The site on the polar-differentiation response regulator DivK from Sphingobacterium posed a problem of mixed chemistry. An exposed strand offered backbone hydrogen bonds, while around it hydrophobic side chains lay interspersed with acidic and basic ones. A nanobody had to cover the greasy parts without leaving a charge buried and unpaired. Nothing was measured: the structures and all effects on binding are a model's predictions.

The target sequence, possibly one domain of the protein, was: MNKKIFICEDNIHVLNAIMDVLSVTGAELIAELDSTRALERMLTIRPDVLICDIEMPIVSGSELIRLIRKSEILNNVFVLGISASHNGKEASMLAGANAFIEKPFDICDFMAALPF

The starting nanobody, the initial baseline, was: QVQLVESGGGSVQAGGSLRLSCAASGNTSSLVQVGWFRQGPGKEREGVASIILKDGTTYYTDSVKGRFTISQDNAKNTIYLQMNSLKPEDTAMYFCAGLRYITSNFDHEELYQYWGRGTQVTVSS

Structure prediction before any mutation:
């Protein structure tokens, strides 16, 4: 079964690193650099997994997570939070993330955090 | 590895038309979105158009909307850029580029993994 993974990350280098890790999964990968557009896109795409950087301008990752948890359509999406800080971990988990990874990440830890 | 080869460039008078082709070969199953970029004399490379291969969704930069059309021929693994109503400002080296993931950020060249060598388009007044 092919999963849809939506990645919201404003740093292109981090995004490409995530995509390298995910390339072996066979999942359909969708990228969004701009957190202000993420919710609208997810309502159309209906991904199985959101991978979300917490430290993003304008709409933080924790705010995005809260928004999707309030959504009737998206409230069950599996959310993996990513952050460079332990403050980001607390914020993402309180907002409703299912799992968290600290940057920089180990490939094995990243794959273990995914729901498949 | 994916190889992209552009063709169809050339010289044309203002108001004319050209059709560029981008032939994809190699591990084309990893190719999910294709875009065109261009670089004019003394300018930075800029995004022009992009197409998501699975569903045909297209993106265009404002300066080419209504004049350029991106399309695909799945049977030939070929992507086309139909350029109508050409202007001297469209003079550039045109590059085909490929993505292994879907994005609406079609004009961010850093996201693209595969690149052709380019084909020259010259529009004379």
């Amino acid at each position: 079964m092919n999963k849809k993974i939506f990645i919201c990350e404003d740093n292109i280098h981090v995004l490409n690193a995530i995509m390298d890790v995910l390339s072996v999964t066979g999942a359909e990968l969708i990228a969004e650099l701009d957190s202000t557009r993420a919710l609208e896109r997810m309502l159309t795409i209906r991904p199985d997994v959101l991978i979300c950087d917490i430290e993003m301008p304008i709409v933080s990752g924790s705010e995005l997570i809260r928004l999707i948890r309030k959504s009737e359509i998206l409230n069950n999406v599996f959310v993996l939070g990513i952050s460079a800080s332990h403050n980001g971990k607390e914020a993402s988990m309180l907002a409703g993330a299912n799992a968290f990874i600290e940057k920089p990440f180990d490939i094995c830890d990243f794959m273990a955090a995914l729901p498949f | 590895q994916v190889q992209l080869v552009e063709s169809g460039g050339g010289s044309v008078q203002a108001g004319g038309s050209l059709r560029l082709s981008c032939a994809a070969s190699g591990n084309t199953s990893s190719l999910v979105q294709v875009g065109w970029f261009r670089q004019g004399p003394g300018k930075e490379r800029e995004g022009v158009a992009s197409i998501i291969l699975k569903d045909g969704t297209t993106y265009y930069t404002d300066s080419v909307k209504g004049r350029f059309t991106i399309s695909q021929d799945n049977a030939k693994n070929t992507i086309y850029l139909q350029m109508n109503s050409l202007k001297p400002e469209d003079t550039a080296m045109y590059f085909c580029a490929g993505l292994r993931y879907i994005t609406s950020n079609f004009d961010h060249e850093e996201l693209y993994q595969y690149w052709g060598r380019g084909t020259q388009v010259t529009v004379s007044s």

Numbering runs sequentially along each chain and follows no antibody scheme. The nanobody bound mainly through CDR3, where every change described here lay. Its I102 paired backbone to backbone with the target's strand at L29 and A31, while its K54, in CDR2, formed a salt bridge with target E28.

The first mutant was T103L+E110L. The nanobody's T103 had hydrogen-bonded to the backbone of target A31, and its E110 had rested against target I12. The mutant was expected to be a weaker binder. L103 only grazed A31, L110 still met I12, and the nanobody's L111 picked up target L15. Losing the threonine hydroxyl may have mattered, though the changes were not separated.

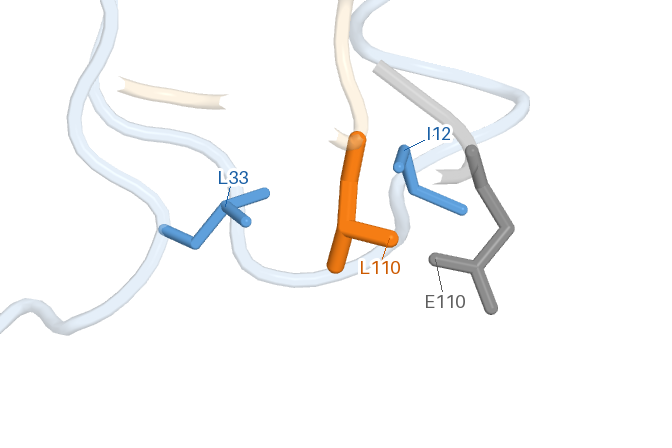
E110L beside target I12 and L33, with the old side chain gray, the new one orange and target residues blue. In every panel, a dashed line is a polar contact in that particular model; a bond that most other predictions lack is treated as absent in the text.

R100Y replaced the arginine that formed a salt bridge with D20, on a target helix. A weaker binder was expected. The model could not place this mutant reliably, so tyrosine's contacts are unknown; presumably it supplied nothing to offset the lost charge pair.

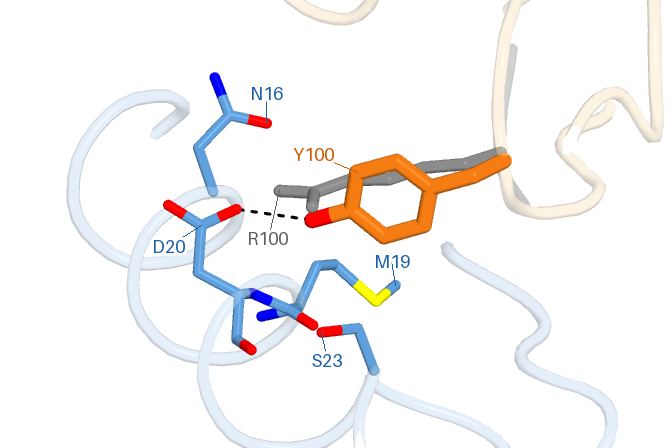
R100Y with target N16, M19, D20 and S23.

N105R+L111I altered the neighbors of target L33. N105 had lain against that leucine and hydrogen-bonded to its backbone, while L111 had touched both it and target I12. This pair was expected to make a much weaker binder. No dependable complex emerged. Arginine may have been unwelcome near the target's R37, but the reshaped side chain at 111 could also have contributed.

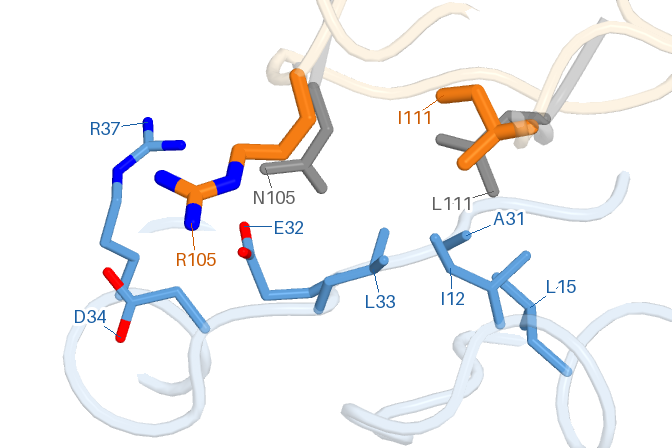
N105R+L111I with target I12, L15, E32, L33 and R37.

N105I changed that same asparagine, the partner of target L33, on its own. The expectation was a far weaker binder, with no settled binding position. Isoleucine branches close to the backbone and has no polar group, which suggests that this position needed more than hydrophobic contact with L33.

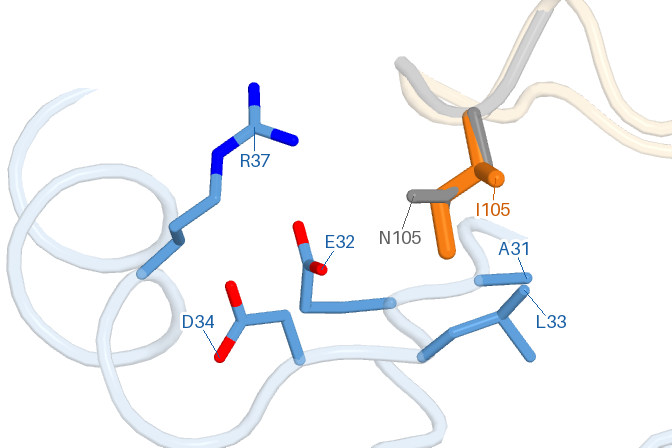
N105I, overlaid on the baseline pose, with target A31, E32, L33, D34 and R37.

Y101F+S104F came next. Y101 had covered target M19, L29 and A31 and hydrogen-bonded to N16, and S104 had hydrogen-bonded to target R37. The mutant was expected to be a much stronger binder and became the baseline. F101 kept the hydrophobic contacts, while F104 reached target I30, R41 and I45. Both hydrogen bonds were gone, but exposed ones often earn little because water competes for them. The newly covered surface at 104 is a plausible source of the gain, although neither change was tried alone.

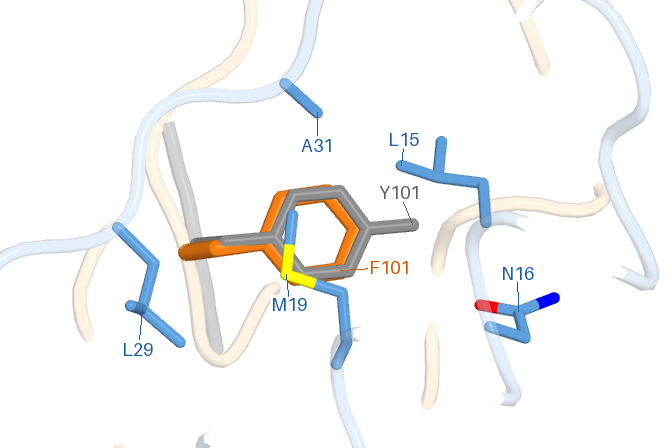
Y101F with target L15, N16, M19, L29 and A31.

In I102Y+L111N, the isoleucine had paired with the target strand and laid its side chain over E28 and I30, and the leucine had touched target I12 and L33. A much weaker binder was expected, and its placement was uncertain. A large ring may have disturbed the strand pairing, or asparagine may have suited the hydrophobic patch poorly.

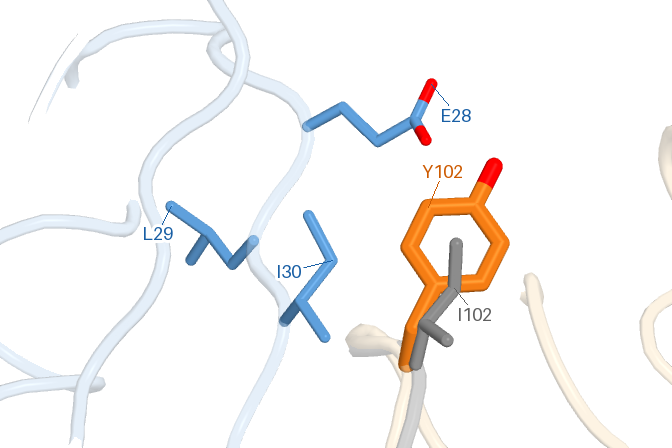
I102Y, overlaid on the baseline pose, with target E28, L29 and I30.

I102T+N105I combined a smaller residue over target E28 and I30 with removal of the amide bonded to target L33. It was expected to be a far weaker binder, and the model found no trustworthy arrangement. N105I had been damaging by itself, so this said little about threonine at 102.

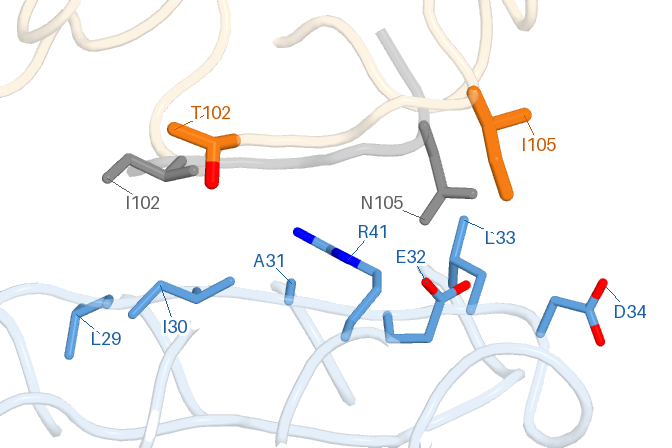
I102T+N105I with target L29, I30, A31, E32 and L33.

R100T put a short polar residue in place of the arginine paired with target D20. This single change was expected to yield a much weaker binder, without a well-defined complex. Threonine was probably too short to offer the helix any substitute contact.

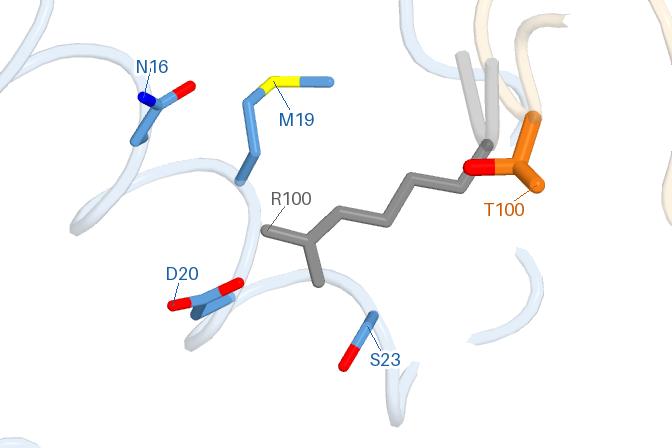
R100T with target N16, M19, D20 and S23.

I102L+N105K swapped the isoleucine on the target strand for its isomer, and the asparagine at target L33 for lysine. The expected result was a far weaker binder whose position remained unresolved. Lysine, like arginine earlier, would bring positive charge near target R37, and leucine favors strands less than isoleucine does. Either could have been responsible.

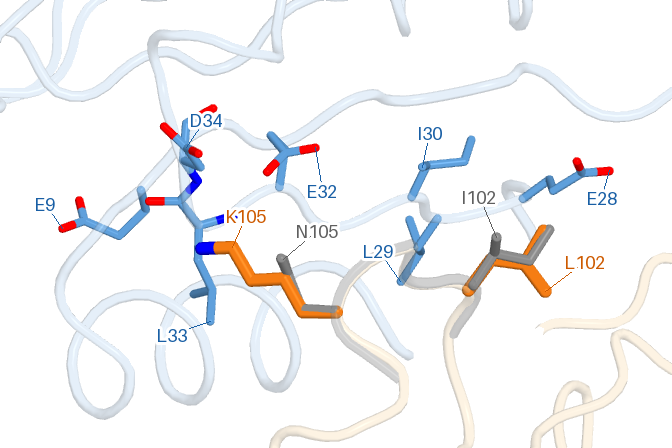
I102L+N105K, overlaid on the baseline pose, with target E28, L29, I30, E32 and L33.

R100H+H108Y changed the arginine bridging to target D20 and a histidine that touched target L33. The mutant was expected to be a stronger binder and was carried forward. H100 settled against M19, and Y108 spanned I12 and L33. Elsewhere, the nanobody's E110 gained a backbone hydrogen bond with target N16, while T103 lost its bond to A31. The D20 salt bridge was therefore dispensable in this combination, perhaps because the rings together covered more hydrophobic surface.

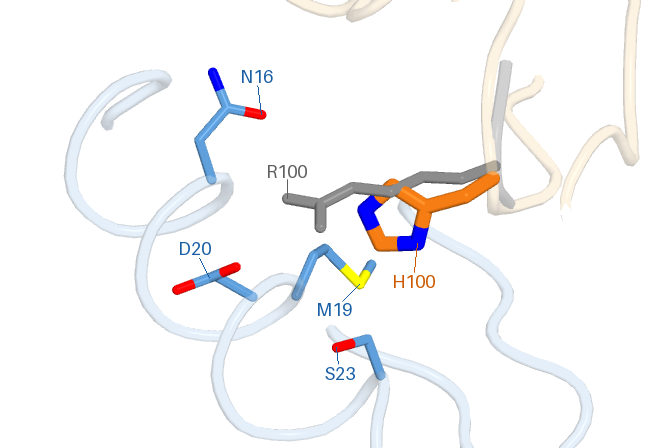
R100H with target N16, M19, D20 and S23.

F104Y+E110R added a hydroxyl to the ring lying against target I30, R41 and I45, and reversed the charge of the residue contacting target I12 and N16. It was expected to be a much weaker binder. Yet Y104 kept the same partners, and R110 stayed at I12, with a hydrogen bond to target H13 replacing the one to N16. The contacts do not explain so large a drop.

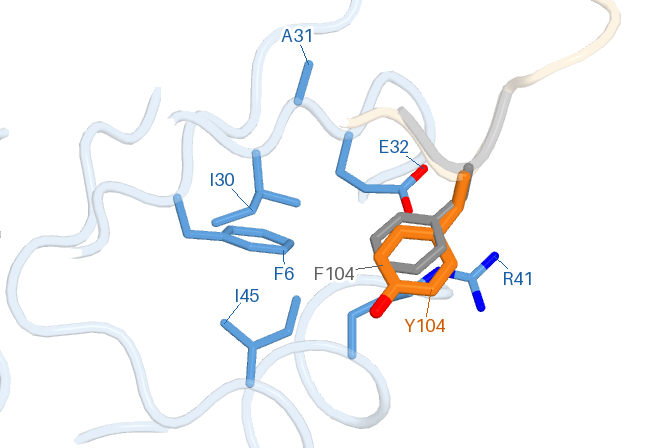
F104Y with target F6, I30, E32, R41 and I45.

F101I+F104Y altered both interface phenylalanines, one over target M19, L29 and A31 and the other over I30, R41 and I45. A far weaker binder was expected, and no reliable pose was obtained. Isoleucine may have covered less than the flat ring did. Tyrosine at 104 had now appeared in two poor mutants, making it suspect without isolating its effect.

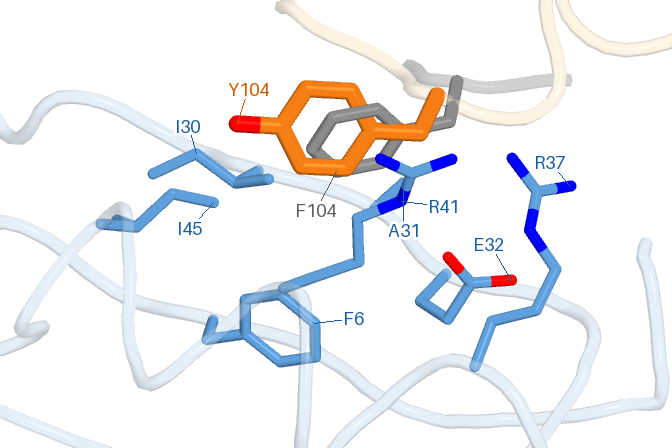
F104Y with target F6, I30, R37, R41 and I45.

T103A trimmed a threonine that by then only brushed target A31. The mutant was expected to be a weaker binder. Alanine made similarly faint contact, and the nanobody's L111 gained contact with target L33. Nothing here accounts for the decline, though threonine may have helped shape the loop.

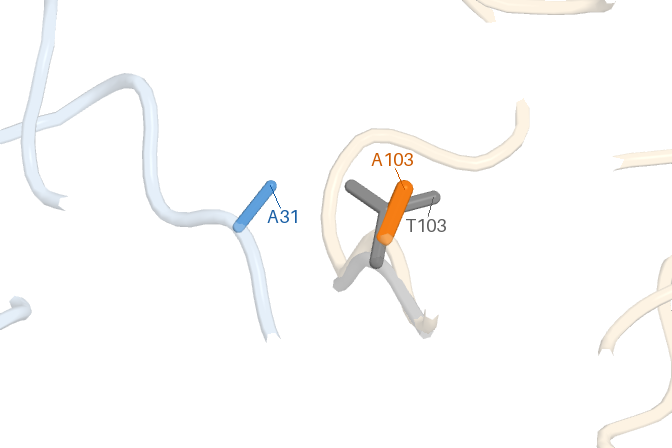
T103A beside target A31.

N105D turned the amide that hydrogen-bonded to the backbone of target L33 into a carboxylate. It was expected to give a stronger binder, and it joined the baseline. D105 lost that bond but stayed against L33 and formed a salt bridge with target R37, while the nanobody's L111 gained contact with I12. Aspartate keeps asparagine's shape, and its new charge pair apparently outweighed the repulsion from target E32 nearby.

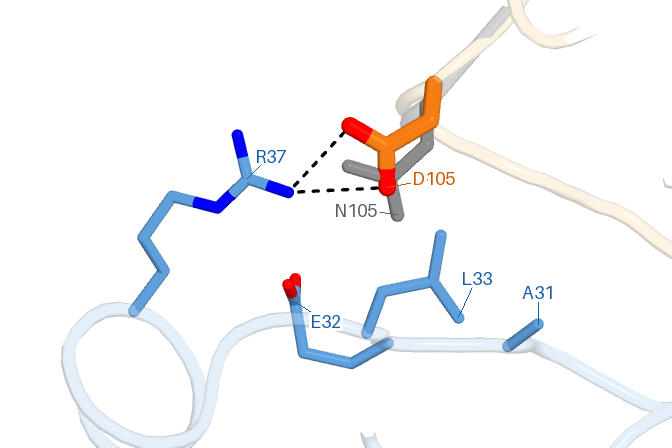
N105D with target A31, E32, L33 and R37.

I102P+F104I replaced the strand-pairing isoleucine and the ring covering target I30, R41 and I45. The expectation was a much weaker binder, which the model could not position with confidence. Proline lacks a backbone NH and so probably disrupted the pairing with L29 and A31, though the missing ring may have added to the cost.

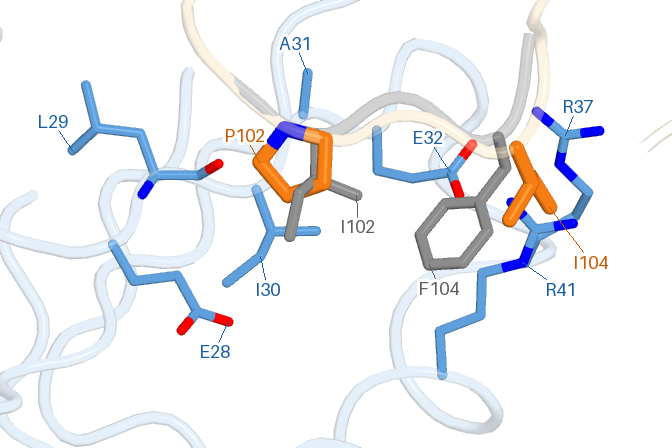
I102P+F104I, overlaid on the baseline pose, with target L29, I30, A31, R37 and R41.

T103S removed just a methyl group from the threonine at the fringe of target A31. This mutant was expected to be about as strong a binder as the baseline, which kept its threonine. Serine also only skimmed A31. Taken with the alanine result, this hinted that the hydroxyl was useful, although the interface contacts did not show how.

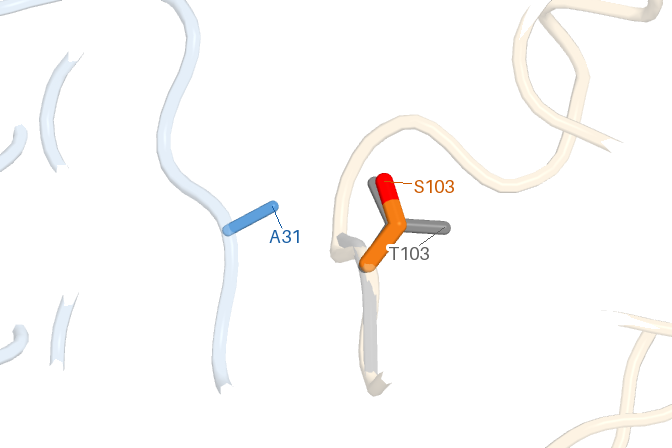
T103S beside target A31.

F104D+D105Q put an acid in place of the ring over target I30, R41 and I45, and neutralized the aspartate paired with target R37. A far weaker binder was expected. D104 formed salt bridges with R37 and R41, but lay near the like-charged E32 and left I30 and I45 behind. Q105 touched L33 and restored the hydrogen bond to its backbone. These polar contacts seemingly could not repay the loss of hydrophobic cover and of the charge at 105.

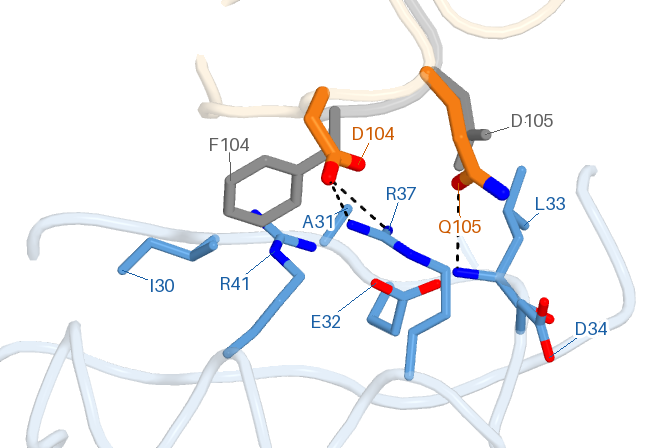
F104D+D105Q with target I30, E32, L33, R37 and R41.

The best design carried R100H+Y101F+S104F+N105D+H108Y. It had a confidently modelled interface and was expected to be a much stronger binder than the starting nanobody.

Its sequence was: QVQLVESGGGSVQAGGSLRLSCAASGNTSSLVQVGWFRQGPGKEREGVASIILKDGTTYYTDSVKGRFTISQDNAKNTIYLQMNSLKPEDTAMYFCAGLHFITFDFDYEELYQYWGRGTQVTVSS

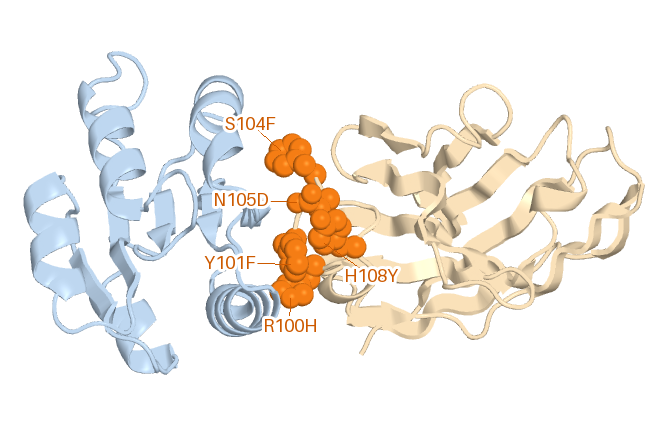
The whole final complex, with the target pale blue, the binder pale orange and the side chains that differ from the start as orange spheres.

For this target, the predictions favored a CDR3 paired with the exposed strand and flanked by rings covering hydrophobic surface. Isoleucine at nanobody position 102 held the pairing, and no mutant replacing it fared well, though each carried another change. Phenylalanine suited 101, over target M19, L29 and A31, and 104, over I30, R41 and I45. Histidine at 100, against target M19, was favored together with tyrosine at 108, which joined the nanobody's E110 and L111 around target I12. Position 105 did best with a short acid facing target R37, and 103 with a small hydroxyl-bearing residue. The nanobody's K54 kept its salt bridge to target E28 but was never varied.

The clearest things to avoid were isoleucine at 105, tyrosine or threonine at 100, and alanine at 103, each disfavored alone. Paired changes also argued, less directly, against positive charge at 105 or 110, proline at 102, and giving up either phenylalanine or L111. Additional salt bridges were no guarantee of stronger predicted binding when they came at the expense of hydrophobic contact.